Scientist: Which surface does this binder cover? The target is a rhodanese-like domain-containing protein from Candidatus Woesearchaeota archaeon, and the binder is a nanobody.

Colleague: It covers a mostly helical face, with greasy patches among lysines and glutamates, plus the start of the chain's first strand. Everything we discuss, structures and effects alike, is computed by a prediction model rather than measured, and real binding may differ.

Scientist: Here are the starting sequences, numbered sequentially along each chain.
Target: MKFITAEELAKSGKNDVLMLDIRDDGKFSASTVPGSINIDVYSDIKQGNYEKVRQKLSVLPKAKEIITICNAGITAQPASLILESMGYRTKVLEDGMIGWNELSLQFRQKDVS
Starting binder: QVQLVESGGGLVQAGGSLRLSCAASGRIDGFLQLGWFRQAPGKERDIVAAILVGVEFLYYADSVKGRFTISRDNAKNTVYLQMNSLKPEDTAVYYCNAIQPDEVSDPLVESWGQGTQVTVSS

The predicted pose of the binder on its target:
Amino acid sequence: MKFITAEELAKSGKNDVLMLDIRDDGKFSASTVPGSINIDVYSDIKQGNYEKVRQKLSVLPKAKEIITICNAGITAQPASLILESMGYRTKVLEDGMIGWNELSLQFRQKDVS
Amino acid sequence: QVQLVESGGGLVQAGGSLRLSCAASGRIDGFLQLGWFRQAPGKERDIVAAILVGVEFLYYADSVKGRFTISRDNAKNTVYLQMNSLKPEDTAVYYCNAIQPDEVSDPLVESWGQGTQVTVSS
């Protein structure tokens, strides 16, 4: 399990990655990295219910690298470790949505200049 | 938020062993994740081993399975990494990592140690 920055992810152009937002539906619907899918395992991780995490995440394709996304890039770490134990390749989005939103704001400010 | 201090790194010949220690400034028995990462020169920081504390799940990177063992001692607030059959490709700075509940709110908080150098000579 490694980390990827918002800048690296934005520049990657990778077609072989799947972006996985692990937050609740409300947070996902409000704002996410464009192209992400949502599977809510946040509370399951916090409760140590790793069997349920495995059950929910077992539907993901093995051919793609999974980029795990949470709010701050912390809860996504246990999710990625569980995924890697299931045979997935993963990276964690460093600083999560906080880092992504900061990068997006910086690009919009540059474009307005 | 806990402070983490690694020790036990050094120079060792290939095939040798080292034990790394990570001393926490507070109790670790309520933590969610305890682990070790490593970073070789010019490479990304990568997971080595972790303990997920719920139903106690142990994770090992494929490159270290059967050679490395992660453990903890809650009485000493310490996490260990026993590294056996060391190879030159294990040369890296090893970082202790912890994820715990925030004392003030419900989100999780992450802590990192400063790192300890492990050098494996051929």

Colleague: In the starting model, binder Leu52 packs on target Tyr50, Pro78, Leu81 and Ile82, while binder Leu108 lies against Lys46 and Thr75. Binder Asp106 pairs with Lys46, and binder Glu110 hydrogen-bonds to Gln77. Framework residues Phe37, Glu44, Asp46 and Ile47 line the target's Met1 to Phe3. This design is the first incumbent.

Scientist: Take p.Gln33Trp, in CDR1. Gln33 only grazes the target's Gln77, Pro78 and Leu81. What consequence does the mutation have for binding?

Colleague: Binding is predicted to become much weaker. The model no longer settles on a trustworthy placement for the binder, so there are no new contacts to read. Tryptophan's bulk is a plausible culprit. The incumbent stays.

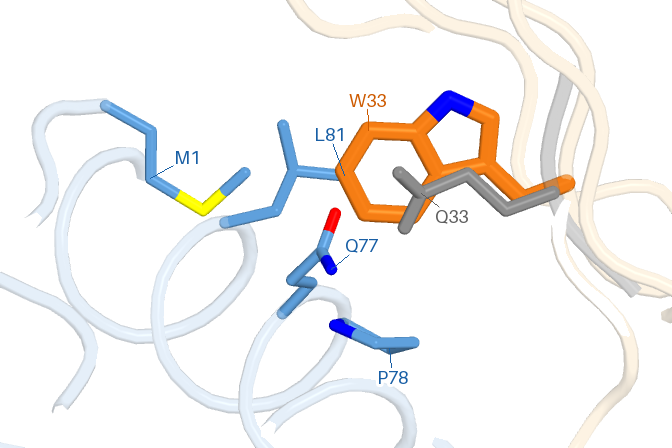
Close-up of p.Gln33Trp, with the old side chain in gray, the new one in orange and the target's Met1, Gln77, Pro78 and Leu81 in blue. Throughout, dashed lines are the polar contacts of just the one model drawn; the description keeps to bonds found in a majority of the models.

Scientist: Now p.Val55Ile in CDR2, where Val55 lightly touches target Tyr50. Does this mutant retain, exceed or fall short of the incumbent's binding?

Colleague: It retains it, by prediction. Ile55 packs properly on Tyr50, but binder Ile47 loses its backbone-to-backbone hydrogen bond with Met1. The small gain and the small loss may cancel. The incumbent is unchanged.

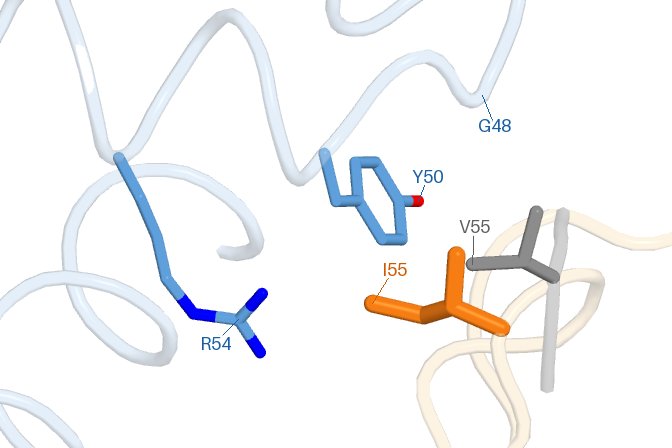
Close-up of p.Val55Ile, with the target's Gly48, Tyr50 and Arg54.

Scientist: Consider p.Asp106Gln, in CDR3. Asp106 forms a salt bridge with target Lys46, and its backbone hydrogen-bonds to the same lysine. Does the mutation disrupt the association?

Colleague: No, the association is modelled as unaffected. Gln106 merely brushes Lys46, so both interactions go, while binder Val55 now packs on Tyr50. Perhaps this charge pair contributes little overall. Asp106 stays in the incumbent.

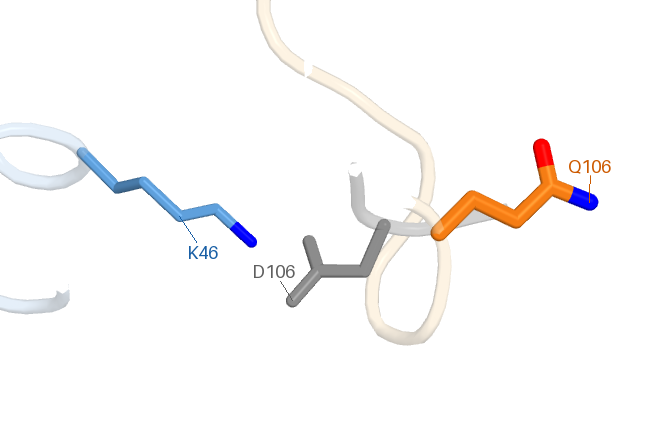
Close-up of p.Asp106Gln, with the target's Lys46.

Scientist: On to p.Gly54Thr, in CDR2. Gly54 has no side chain and just skims target Gly48 and Tyr50. Is threonine harmful or helpful to the complex?

Colleague: Neither; the prediction is roughly neutral. Thr54 packs on Gly48, and neighbouring Val55 packs on Tyr50. The extra contact may simply be too small to matter. Gly54 is kept.

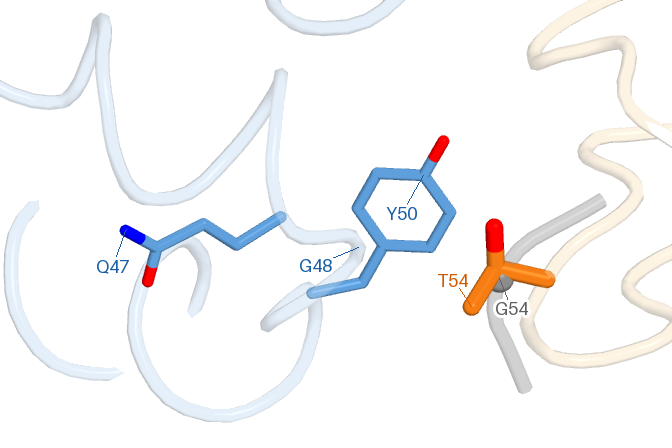
Close-up of p.Gly54Thr, with the target's Gln47, Gly48 and Tyr50.

Scientist: Same position, p.Gly54Lys, again replacing a glycine that skims Gly48 and Tyr50. Does it make the association less stable?

Colleague: No, the association is predicted to become more stable, so Lys54 is carried forward. Yet its contacts match threonine's: Lys54 packs on Gly48, and Val55 on Tyr50. Those contacts don't explain the difference. Lysine's length or positive charge might, but that is a guess.

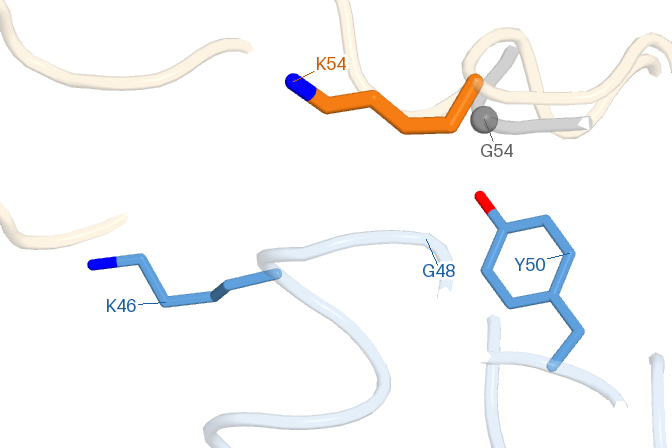
Close-up of p.Gly54Lys, with the target's Lys46, Gly48 and Tyr50.

Scientist: The next mutant combines p.Leu32His/p.Val55Ile/p.Pro101Phe/p.Pro107Ala on the Lys54 design. In CDR1, Leu32 packs on target Ile45 and Lys46. In CDR2, Val55 packs on Tyr50. In CDR3, Pro101 has no steady contact and Pro107 grazes Tyr42. Would you expect the set to help the binder engage the target?

Colleague: Yes, the model expects it to help, and all four mutations join the incumbent. The His32 side chain hydrogen-bonds to the backbone of Ile45 and Lys46 and packs on Tyr50. Phe101 packs on Lys46, Ile55 stays on Tyr50, and Ala107 grazes Tyr42 and Lys46.

Contacts shift elsewhere too. Binder Gln33 now hydrogen-bonds to Gln77 and packs on Leu81. Phe37 leaves Met1, Glu44 and Asp46 leave Lys2, and Glu44 ends up near target Glu94, a like charge. More polar and aromatic contact may help, but the four arrive together, so none earns the credit alone.

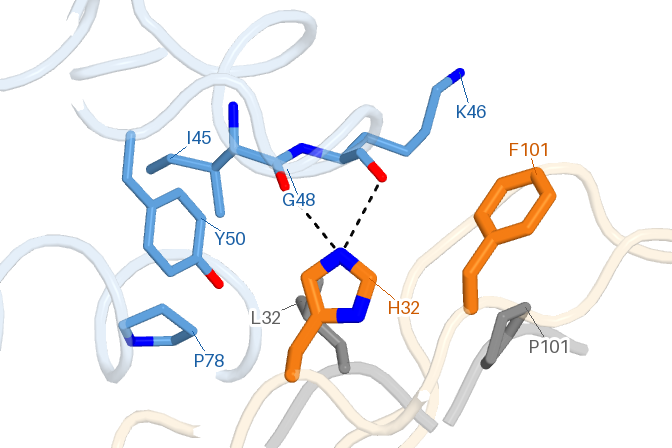
Close-up of p.Leu32His and p.Pro101Phe, with the target's Ile45, Lys46, Gly48, Tyr50 and Pro78.

Scientist: Next, p.Leu52Phe in CDR2. Leu52 packs on target Tyr50, Pro78, Leu81 and Ile82. What consequence does the mutation have for binding?

Colleague: Binding is predicted to become weaker, so Leu52 stays. Phe52 reaches the same four residues, but Gln33 loses both its hydrogen bond to Gln77 and its packing on Leu81. Phe37, Glu44 and Asp46 regain contacts with Met1 or Lys2. The larger ring may fit less comfortably in a place leucine already fills.

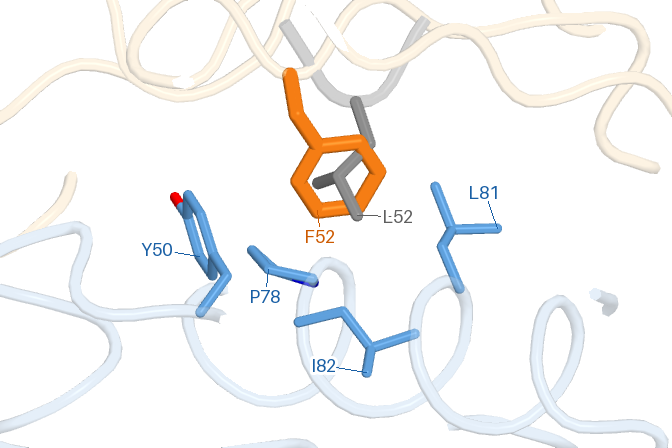
Close-up of p.Leu52Phe, with the target's Tyr50, Pro78, Leu81 and Ile82.

Scientist: In CDR3, p.Leu108Glu replaces a leucine that packs on target Lys46 and Thr75. Does the mutant retain, exceed or fall short of the incumbent's binding?

Colleague: It falls short, according to the model, and is dropped. Glu108 hydrogen-bonds to Tyr42 and Thr75 and packs on Ile74, but the leucine's packing on Lys46 is gone. Gln33 also loses its bond to Gln77, and His32 its bond to the backbone of Ile45. A charged group is probably a poor replacement for a greasy one here, even with new hydrogen bonds.

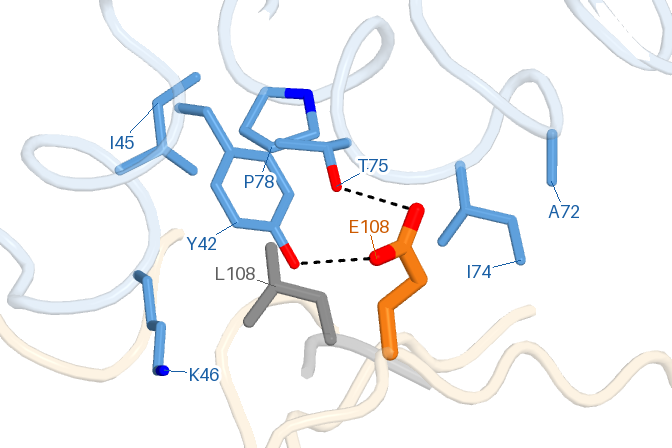
Close-up of p.Leu108Glu, with the target's Tyr42, Ile45, Lys46, Ala72, Ile74, Thr75 and Pro78.

Scientist: Then p.Asn97Trp, at the start of CDR3, where Asn97 lightly touches target Gln77. Does this disrupt the association?

Colleague: Yes, the association is predicted to be badly disrupted, and Asn97 remains. On paper Trp97 gains contacts: it hydrogen-bonds to Gln77 and packs on Leu81. But Gln33 loses its own bond to Gln77, and Leu52 no longer packs on Pro78. The large side chain may be crowding out its neighbours.

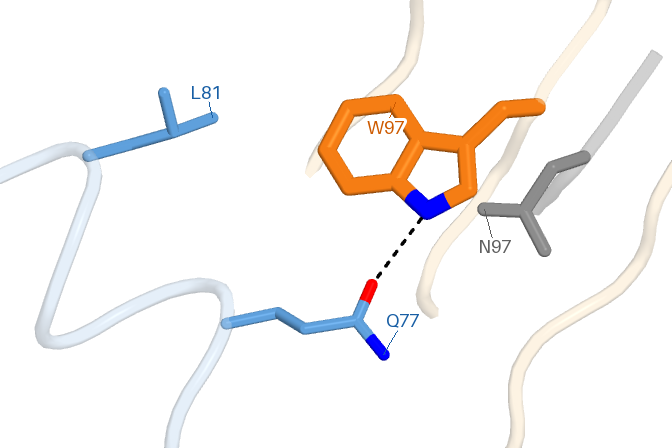
Close-up of p.Asn97Trp, with the target's Gln77 and Leu81.

Scientist: Another combination: p.Tyr59Leu/p.Leu108Phe/p.Val109Tyr/p.Glu110Asp. Tyr59, in CDR2, hydrogen-bonds to the backbone of target Met1 and packs on Met1, Leu81 and Glu84. The others are in CDR3: Leu108 packs on Lys46 and Thr75, Val109 grazes Ile74, and Glu110 packs on Ile74 and hydrogen-bonds to Gln77. Harmful or helpful?

Colleague: Harmful, by prediction, so none is kept. Leu59 packs on Leu81 and Ser85 but loses Met1. Phe108 spreads over Tyr42, Ile45, Lys46, Ile74 and Thr75. Tyr109 still only grazes Ile74, and Asp110 keeps both of Glu110's contacts. Elsewhere, Gln33 loses its bond to Gln77 and Leu52 its packing on Leu81. Losing tyrosine's polar group could contribute, but the set can't show which mutation does the damage.

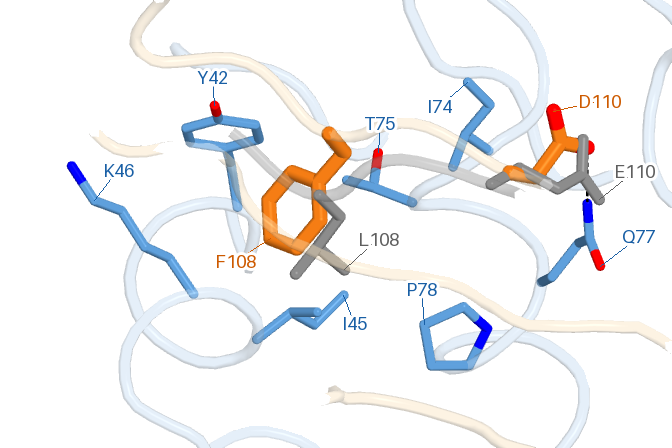
Close-up of p.Leu108Phe and p.Glu110Asp, with the target's Tyr42, Ile45, Lys46, Ile74, Thr75, Gln77 and Pro78.

Scientist: What about p.Phe31Ile in CDR1? Phe31 makes no steady contact with the target. Does changing it make the association less stable?

Colleague: No, the association is predicted to become more stable, and Ile31 joins the incumbent. It doesn't touch the target either; the changes are next door. His32 packs on Lys46 and hydrogen-bonds to Tyr50, and the Lys54 side chain hydrogen-bonds to the backbone of Gly48, though Ile55 loses its packing on Tyr50. The effect looks indirect: a smaller residue may let its neighbours settle differently.

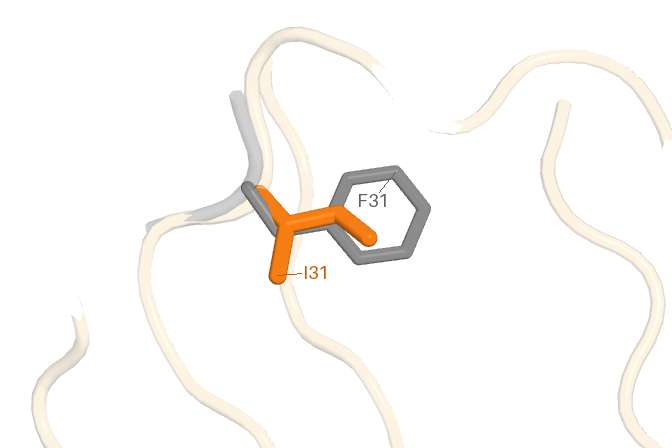
Close-up of p.Phe31Ile, with no target residue near enough to be drawn.

Scientist: In CDR3, p.Gln100Phe also changes a residue without steady target contact. Would you expect it to help engagement?

Colleague: No, predicted engagement seems unaffected, and Gln100 stays. Phe100 finds no target contact, though Glu110 loses its hydrogen bond to Gln77. A side chain that points at nothing on the target has little to offer, whatever its aromaticity.

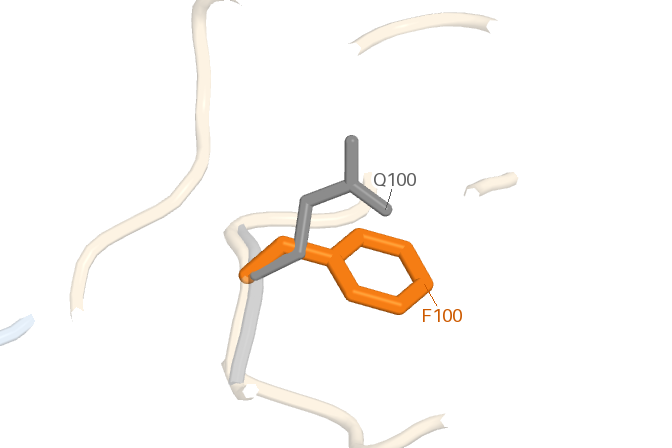
Close-up of p.Gln100Phe, with no target residue near enough to be drawn.

Scientist: Now p.Glu110Gln, in CDR3. Glu110 packs on target Ile74 and hydrogen-bonds to Gln77. What consequence for binding?

Colleague: None; the model has binding unchanged, and the incumbent keeps Glu110. Gln110 makes the same two contacts. The negative charge seems dispensable, since a neutral side chain of similar size can also hydrogen-bond to Gln77.

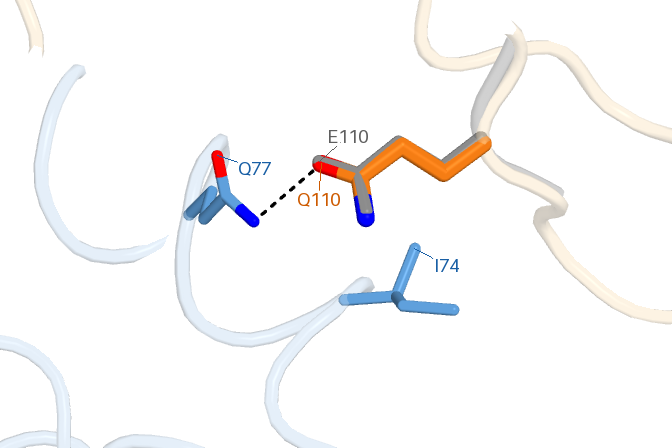
Close-up of p.Glu110Gln, with the target's Ile74 and Gln77.

Scientist: Back in CDR2, p.Tyr59Arg. Tyr59 hydrogen-bonds to the backbone of target Met1 and packs on Met1, Leu81 and Glu84. Does the mutant retain, exceed or fall short of the incumbent's binding?

Colleague: It should retain it, on the model's estimate, so Tyr59 stays. Arg59 packs on the same three residues and swaps the hydrogen bond for a salt bridge with Glu84. One polar interaction may compensate for the other.

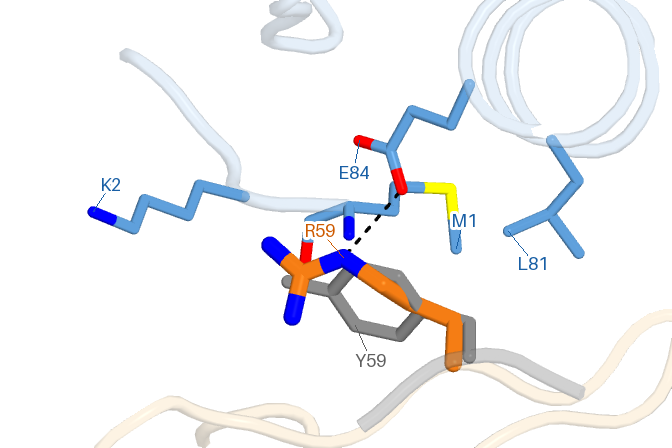
Close-up of p.Tyr59Arg, with the target's Met1, Lys2, Leu81 and Glu84.

Scientist: At position 108 again, p.Leu108Gly removes the side chain that packs on target Lys46 and Thr75. Does that disrupt the association?

Colleague: Yes, strongly, in the prediction, so Leu108 is retained. Gly108 barely reaches Tyr42, Ile74 and Thr75. Phe101 moves onto Ile45 and Thr75, but Gln33 loses its bond to Gln77, Lys54 its bond to Gly48, and the Asp106 backbone its bond to Lys46. Losing leucine's greasy bulk is the likely cause.

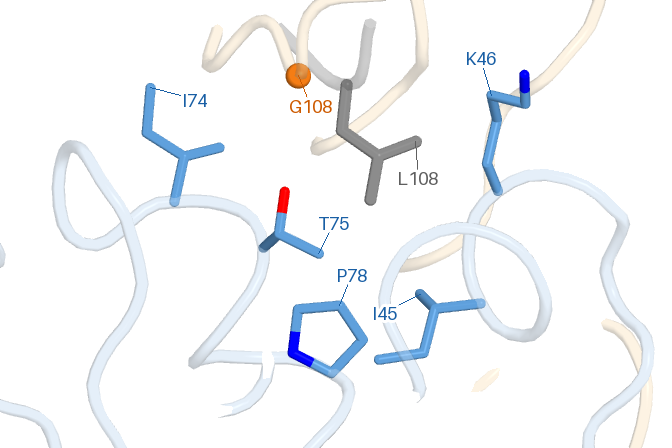
Close-up of p.Leu108Gly, with the target's Ile45, Lys46, Ile74, Thr75 and Pro78.

Scientist: And p.Ala50Val, in CDR2, where Ala50 grazes target Leu81. Harmful or helpful?

Colleague: Neither; it is predicted to be roughly neutral, and Ala50 stays. Val50 packs on Leu81, but Leu52 and Gln33 already do, so a little more greasy contact may add nothing.

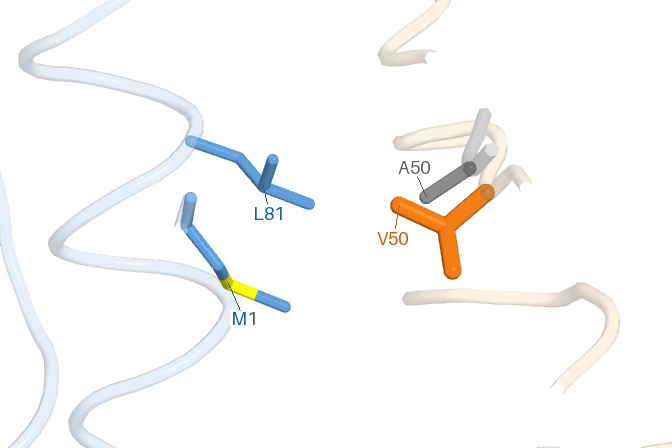
Close-up of p.Ala50Val, with the target's Met1 and Leu81.

Scientist: So which design stands at the end?

Colleague: The one completed by p.Phe31Ile. It also carries p.Gly54Lys and p.Leu32His/p.Val55Ile/p.Pro101Phe/p.Pro107Ala, and its predicted binding is far better than the starting design's.
Final binder: QVQLVESGGGLVQAGGSLRLSCAASGRIDGIHQLGWFRQAPGKERDIVAAILVKIEFLYYADSVKGRFTISRDNAKNTVYLQMNSLKPEDTAVYYCNAIQFDEVSDALVESWGQGTQVTVSS

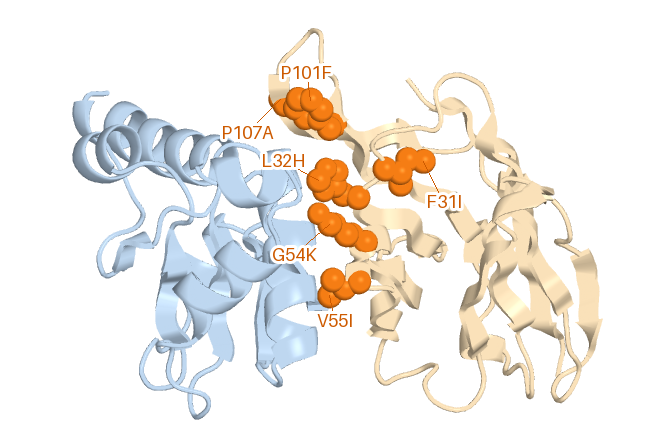
The whole final complex, with the target in pale blue, the binder in pale orange and the side chains that differ from the start as orange spheres.

Scientist: What does this target want from a binder, then?

Colleague: The predictions favor leucine at 108, against Lys46 and Thr75. Glycine and glutamate both do worse there; phenylalanine appears only within a losing set, so it remains unjudged. They also favor leucine at 52, over Tyr50, Pro78, Leu81 and Ile82, where phenylalanine does worse.

Scientist: And around Gln77?

Colleague: There they favor modest polar side chains, Gln33 and Asn97, and tryptophan at either position is heavily penalized. Once Gln33 bonds to Gln77, every mutant that loses that bond is predicted to be weaker. That is a pattern, not proof of cause.

Scientist: What about the edge near Gly48 and Tyr50?

Colleague: Lysine suits 54, while threonine is no better than glycine. His32 and Phe101 belong to a helpful set, but their separate shares are unknown. Ile31 helps without touching the target.

Scientist: Where is there freedom?

Colleague: Position 110 accepts glutamate or glutamine, 59 tyrosine or arginine, and 50 alanine or valine, with little predicted change. Asp106 tolerated glutamine too, though only in the starting design. What to avoid is oversized aromatics beside Gln77, and a charge or a void at 108. A new contact alone is no promise of tighter predicted binding; check what its neighbours lose.